The site on this LytTR family transcriptional regulator from Bacteroidota poses a mixed chemical problem. Its helices, strands and loops carry positive charges, aromatic rings and small polar groups, and a binder that covers polar atoms has to replace the hydrogen bonds they made with water. The binder is a 93-residue helical miniprotein. All structures and outcomes here are computed, and none has been checked at the bench.

Target: MEESPNNTLKPIVLKTSVGFIFYDYIEVIMCCADGNNTIVFTTLKESSVKILHRISYIEKKYQNEKFLRCHKSYMINLVYLEKLLVKTHQAQLKGGYTVPLSNDCWRKLRNLTETSI

Starting binder: GKEEYVAQIEGYLEQISDLMAEVGEFAETIENKDILDPVDDIVDDANSLAFDTRKAINEDLDELSEKQLKKMVKDLKTILAEMREVYEEAKAQ

Mutations are always in the binder, and each mutant is built on and compared with the template, meaning the best design so far.

## Mutant 1: D52W

D52 is on helix 2 and has no contacts to assign, because the starting design cannot be placed reliably on the target. In silico, affinity declines relative to the template. The mutant's placement is uncertain too, so contacts cannot explain the drop.

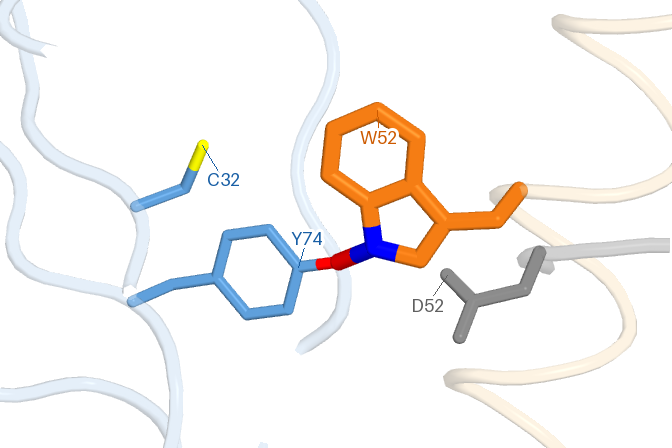
D52W near target C32 and Y74, with the old side chain gray, the new one orange and target residues blue. In every panel, a dashed line is a polar contact in that particular model; the text goes by what most predictions agree on, which may be fewer bonds.

## Mutant 2: M20Q

M20, on helix 1, likewise has no dependable contacts yet. With glutamine there, predicted binding is essentially unaffected. Q20 hydrogen-bonds to the backbone of target T88 and rests against target H89, but the template stays as it is.

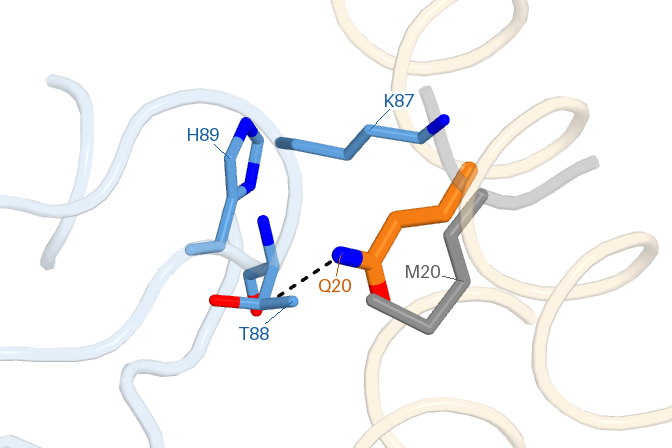
M20Q with target K87, T88 and H89.

## Mutant 3: G24S

G24 lies a turn further along helix 1, still with no known partner. This mutant looks like a better binder in the prediction and becomes the template. S24 hydrogen-bonds to target N103. The small hydroxyl probably helps fix the binder's position, and replacing glycine may also steady the helix.

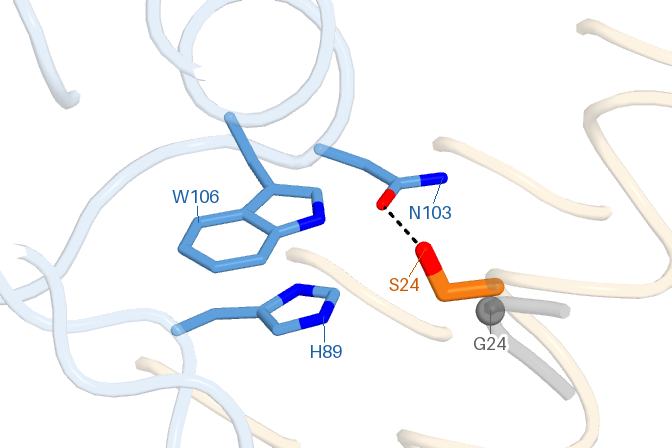
G24S with target H89, N103 and W106.

## Mutant 4: M83F

M83, on helix 3, makes no consistent contact with the target. The mutant is predicted to bind more loosely than the template and loses its defined placement. A rigid ring may disturb the binder's own packing, though the contacts cannot show that.

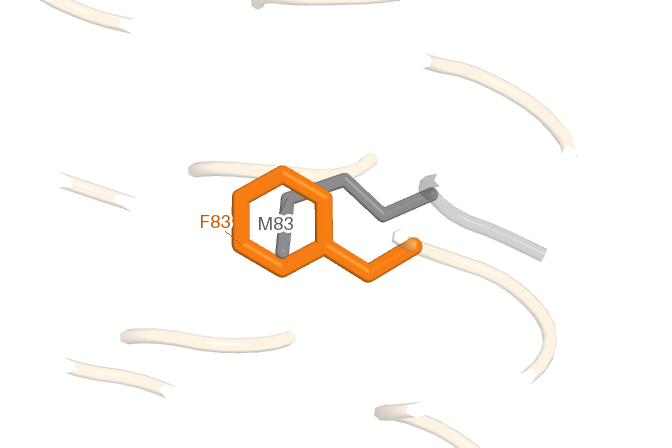
M83F, with no target residue close enough to draw.

## Mutant 5: E28F

E28, on helix 1, lies against target R107 and forms a salt bridge with target R110. Introducing phenylalanine has no real effect on computed binding. F28 leans on both arginines, while binder E25 takes over the R110 bridge and binder L36 meets R107. That compensation may explain the tie, and E28 stays.

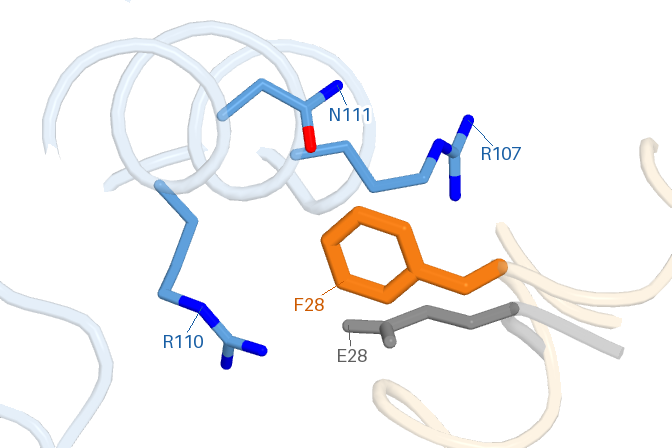
E28F with target R107, R110 and N111.

## Mutant 6: A21I

A21, on helix 1, has no lasting target contact. Computed affinity improves over the template, and I21 is carried forward. It settles against target K87, and binder S17 gains a hydrogen bond to that lysine's backbone. Isoleucine plausibly reaches the lysine's greasy stem where alanine falls short.

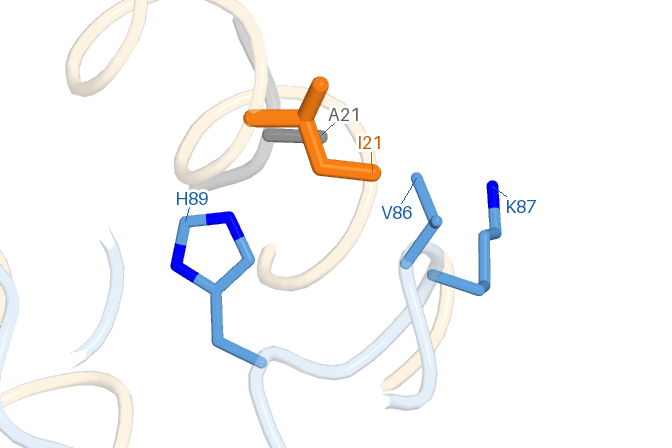
A21I with target V86, K87 and H89.

## Mutant 7: E28K/N47Q/S48W/F51M

E28 engages target R107 and R110. On helix 2, N47 hydrogen-bonds to the backbone of target L101, S48 bonds to target H71, and F51 covers target Y74, Q90, T98, V99 and P100.

Predicted binding suffers badly, and no reliable placement remains. Charge reversal beside arginines, added bulk and the loss of an aromatic ring could all contribute, but none is isolated.

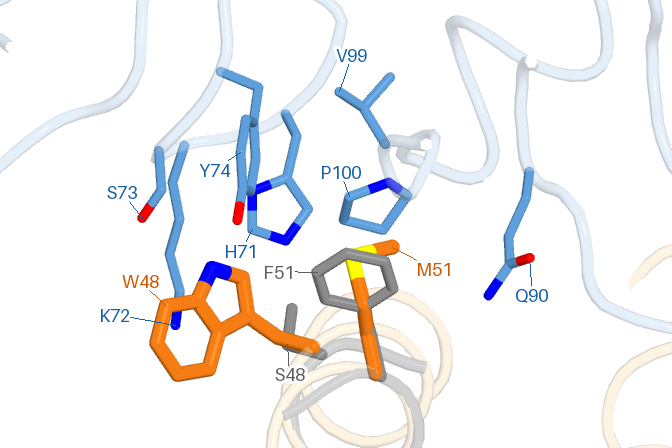
S48W and F51M laid onto the earlier design's pose, with target H71, K72, S73, Y74, Q90, V99 and P100.

## Mutant 8: S17E/S24G/N47Y/L61E

S17 and N47 hydrogen-bond to the backbone of target K87 and L101 respectively, S24 bonds to target N103, and L61 on helix 2 has no regular partner. The mutant looks like a far worse binder in the model, which can no longer position it. Undoing G24S is a reasonable suspect, but the other mutations could matter as much.

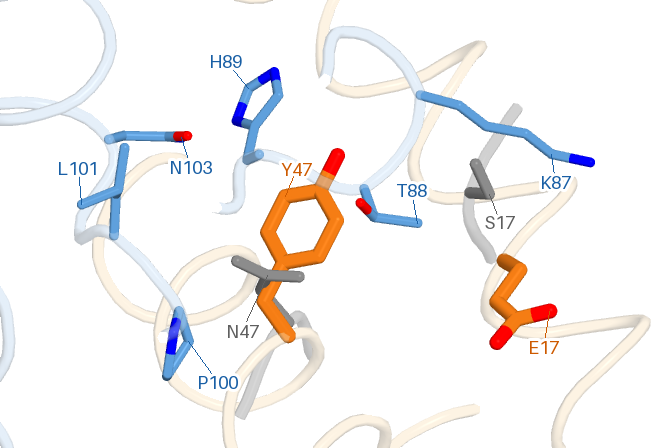
N47Y and S17E with target K87, T88, H89, P100, L101 and N103.

## Mutant 9: S17W

S17, on helix 1, holds the backbone of target K87 by a hydrogen bond. The tryptophan mutant is predicted to bind more tightly and becomes the template. W17 lies against target T88, binder I21 reaches target H89, and binder N47 switches its backbone partner from target L101 to T88. Broader coverage of this loop seems to outweigh the serine's bond.

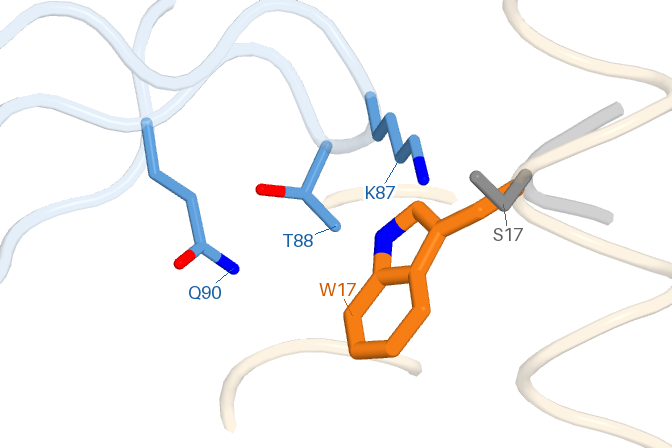
S17W with target K87, T88 and Q90.

## Mutant 10: K71S

Binder K71, on helix 3, has no persistent target contact. Introducing serine leaves modelled binding about the same. S71 finds no partner either, as fits a position outside the interface, and the template is unchanged.

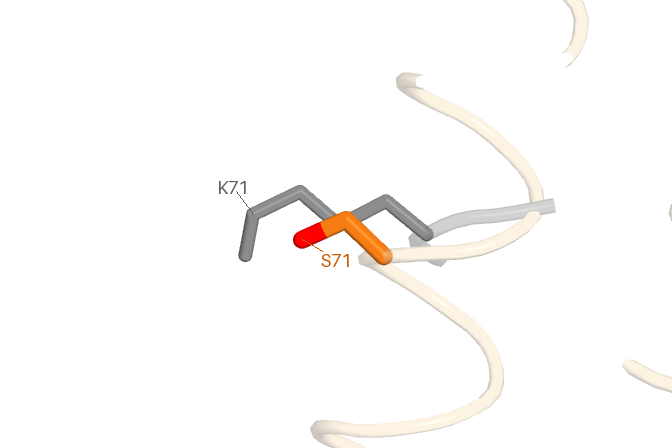
K71S, with no target residue within drawing range.

## Mutant 11: D44Q

D44, on helix 2, sits against target S102 and hydrogen-bonds to the backbone of target N103. In silico, affinity falls below the template's. Q44 only grazes S102, and the bond is gone. A short carboxylate likely suits this backbone better than a longer, neutral amide.

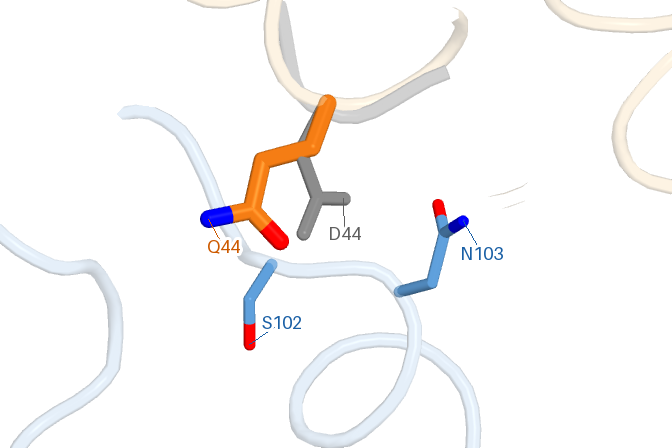
D44Q with target S102 and N103.

## Mutant 12: A27V

A27, on helix 1, just brushes target N103 and R107. With valine, predicted binding suffers. The contacts remain equally faint and offer no explanation, though valine's weaker preference for helices might contribute.

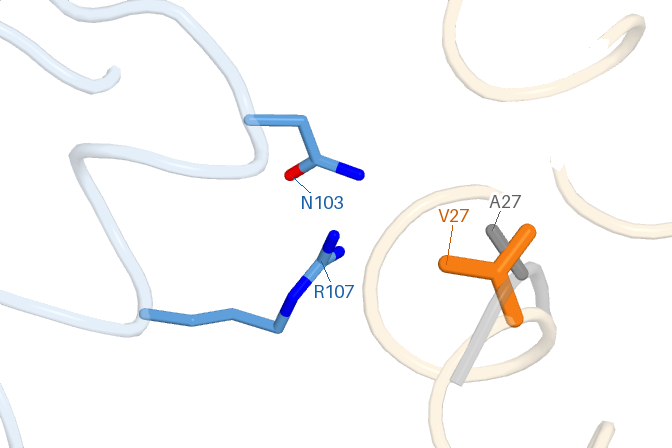
A27V with target N103 and R107.

## Mutant 13: D44K

The template still has D44 against target S102 and bonded to the backbone of target N103. The lysine mutant looks like a much worse binder computationally, with no trustworthy placement. Like glutamine, lysine is longer and lacks the carboxylate, and its positive charge probably adds a penalty on this basic surface.

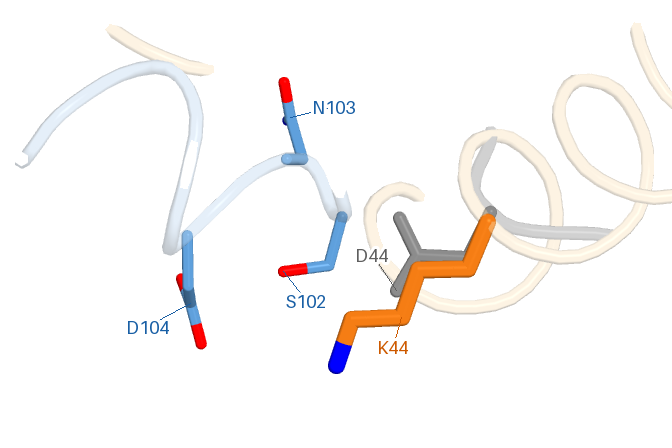
D44K laid onto the earlier design's pose, with target S102, N103 and D104.

## Mutant 14: D45N

D45, on helix 2, makes only glancing contact with target K72. The mutant is expected to bind about as tightly as the template and is not adopted. N45 hydrogen-bonds to K72, suggesting that a neutral polar group serves about as well as an acid.

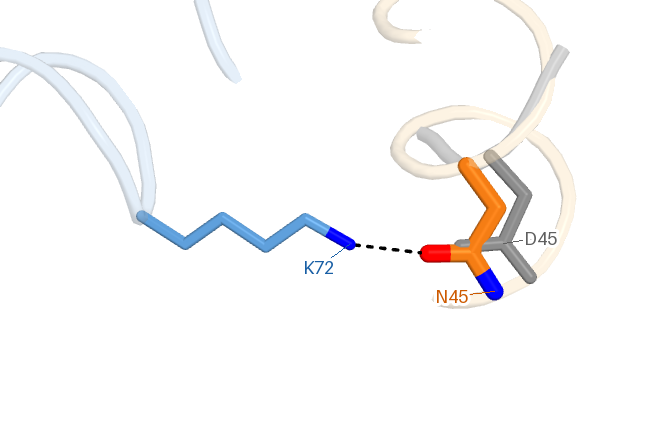
D45N with target K72.

## Mutant 15: V43F

V43, on helix 2, rests against target N103. Introducing phenylalanine makes little difference to predicted binding, so V43 stays. F43 also reaches target H89, and binder E14 and D18 form salt bridges with target K87. However, binder M20 loses target T88, and binder N47 trades the T88 backbone for that of target L101. The gains and losses apparently cancel.

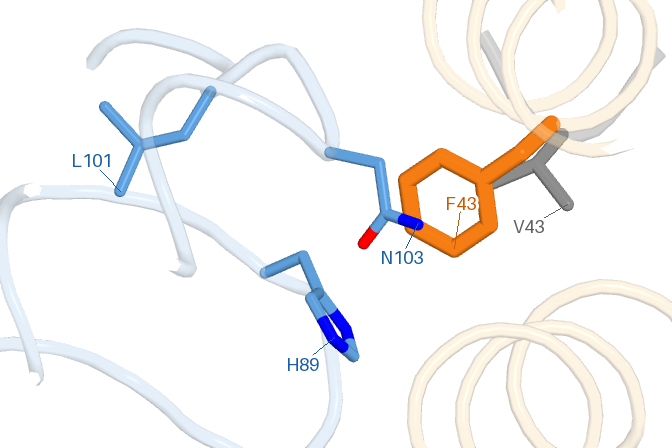
V43F with target H89, L101 and N103.

## Mutant 16: N47D

N47 hydrogen-bonds to the backbone of target T88. Computed affinity drops sharply, and the binder's position becomes uncertain. Aspartate has nearly the same shape but cannot donate a hydrogen bond, so it likely puts a charge against backbone carbonyls. The earlier N47Q and N47Y combinations also fared badly, though neither isolates this position.

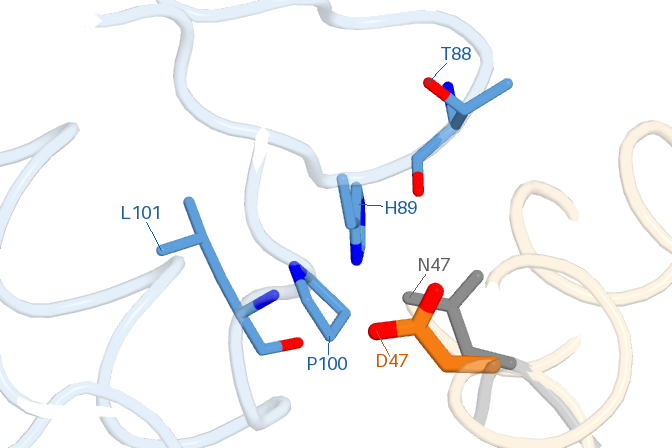
N47D laid onto the earlier design's pose, with target T88, H89, P100 and L101.

## Mutant 17: Q15E/S48G/L61G/V86S

S48 hydrogen-bonds to target H71, while binder Q15, L61 and V86, on helices 1, 2 and 3 respectively, have no consistent target contacts. Predicted binding improves, and all four mutations enter the template.

G48 only skims target H71 and P100, and the other three still find no partner. The backbone of binder D44 now bonds to H71, and binder N47 adds bonds to the backbone of target H89 and L101. Glycine may let helix 2 sit closer, but no single mutation can be credited.

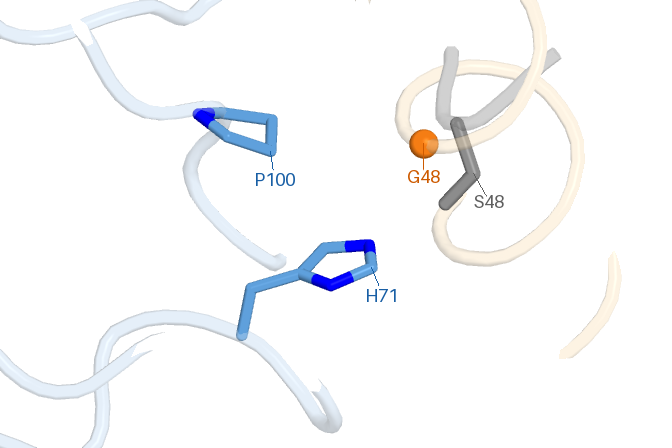
S48G with target H71 and P100.

## Mutant 18: S24Q

S24 hydrogen-bonds to target N103. The glutamine mutant looks like a far worse binder in the prediction. Q24 lies against target H89 and R107 and bonds to R107, but binder V43 loses N103, and binder N47 loses the backbone of target T88 and H89. The longer side chain seems to displace helix 2, so S24 stays.

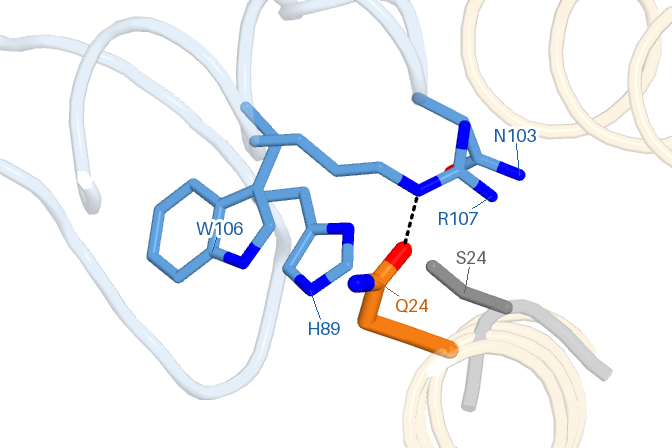
S24Q with target H89, N103, W106 and R107.

## What the target wants

The best design is mutant 17, carrying Q15E/S17W/A21I/G24S/S48G/L61G/V86S. It is predicted to bind far better than the start, with a confidently modelled interface.

Final binder: GKEEYVAQIEGYLEEIWDLMIEVSEFAETIENKDILDPVDDIVDDANGLAFDTRKAINEDGDELSEKQLKKMVKDLKTILAEMRESYEEAKAQ

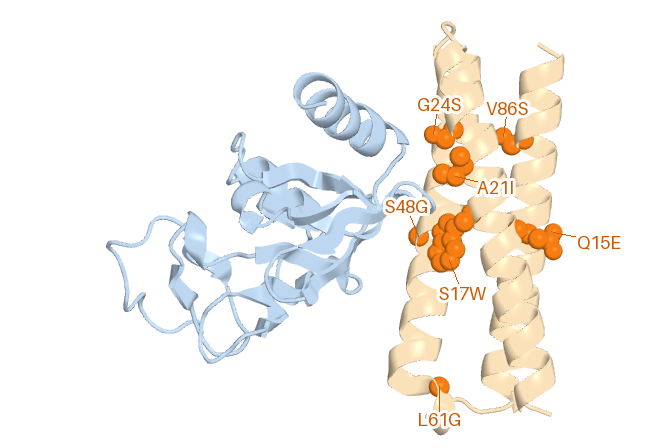
The whole final complex, with the target pale blue, the binder pale orange and side chains that differ from the start as orange spheres.

On helix 1, the predictions favor large hydrophobic side chains, W17 and I21, over the target's K87 to H89 stretch. M20 lies there too, though glutamine does about as well. Position 24 wants a small hydrogen-bonding group for target N103, with serine ahead of both glycine and glutamine.

On helix 2, they favor a short acid at 44 for the backbone of target N103, and a neutral amide at 47 for the backbone of target T88, H89 and L101. Binder F51 covers the patch around target Y74 and P100, and binder D40 pairs with target N103 and R107, although neither is tested alone. Binder E28 and D45 bridge to target R110 and K72, but in earlier templates both could be neutralized at little predicted cost.

The predictions argue against long side chains at 24 and 44, especially lysine at 44, and against an acid at 47. V27, W52 and F83 also fare worse, for less clear reasons. A new contact seems to help only when it does not cost more important ones nearby.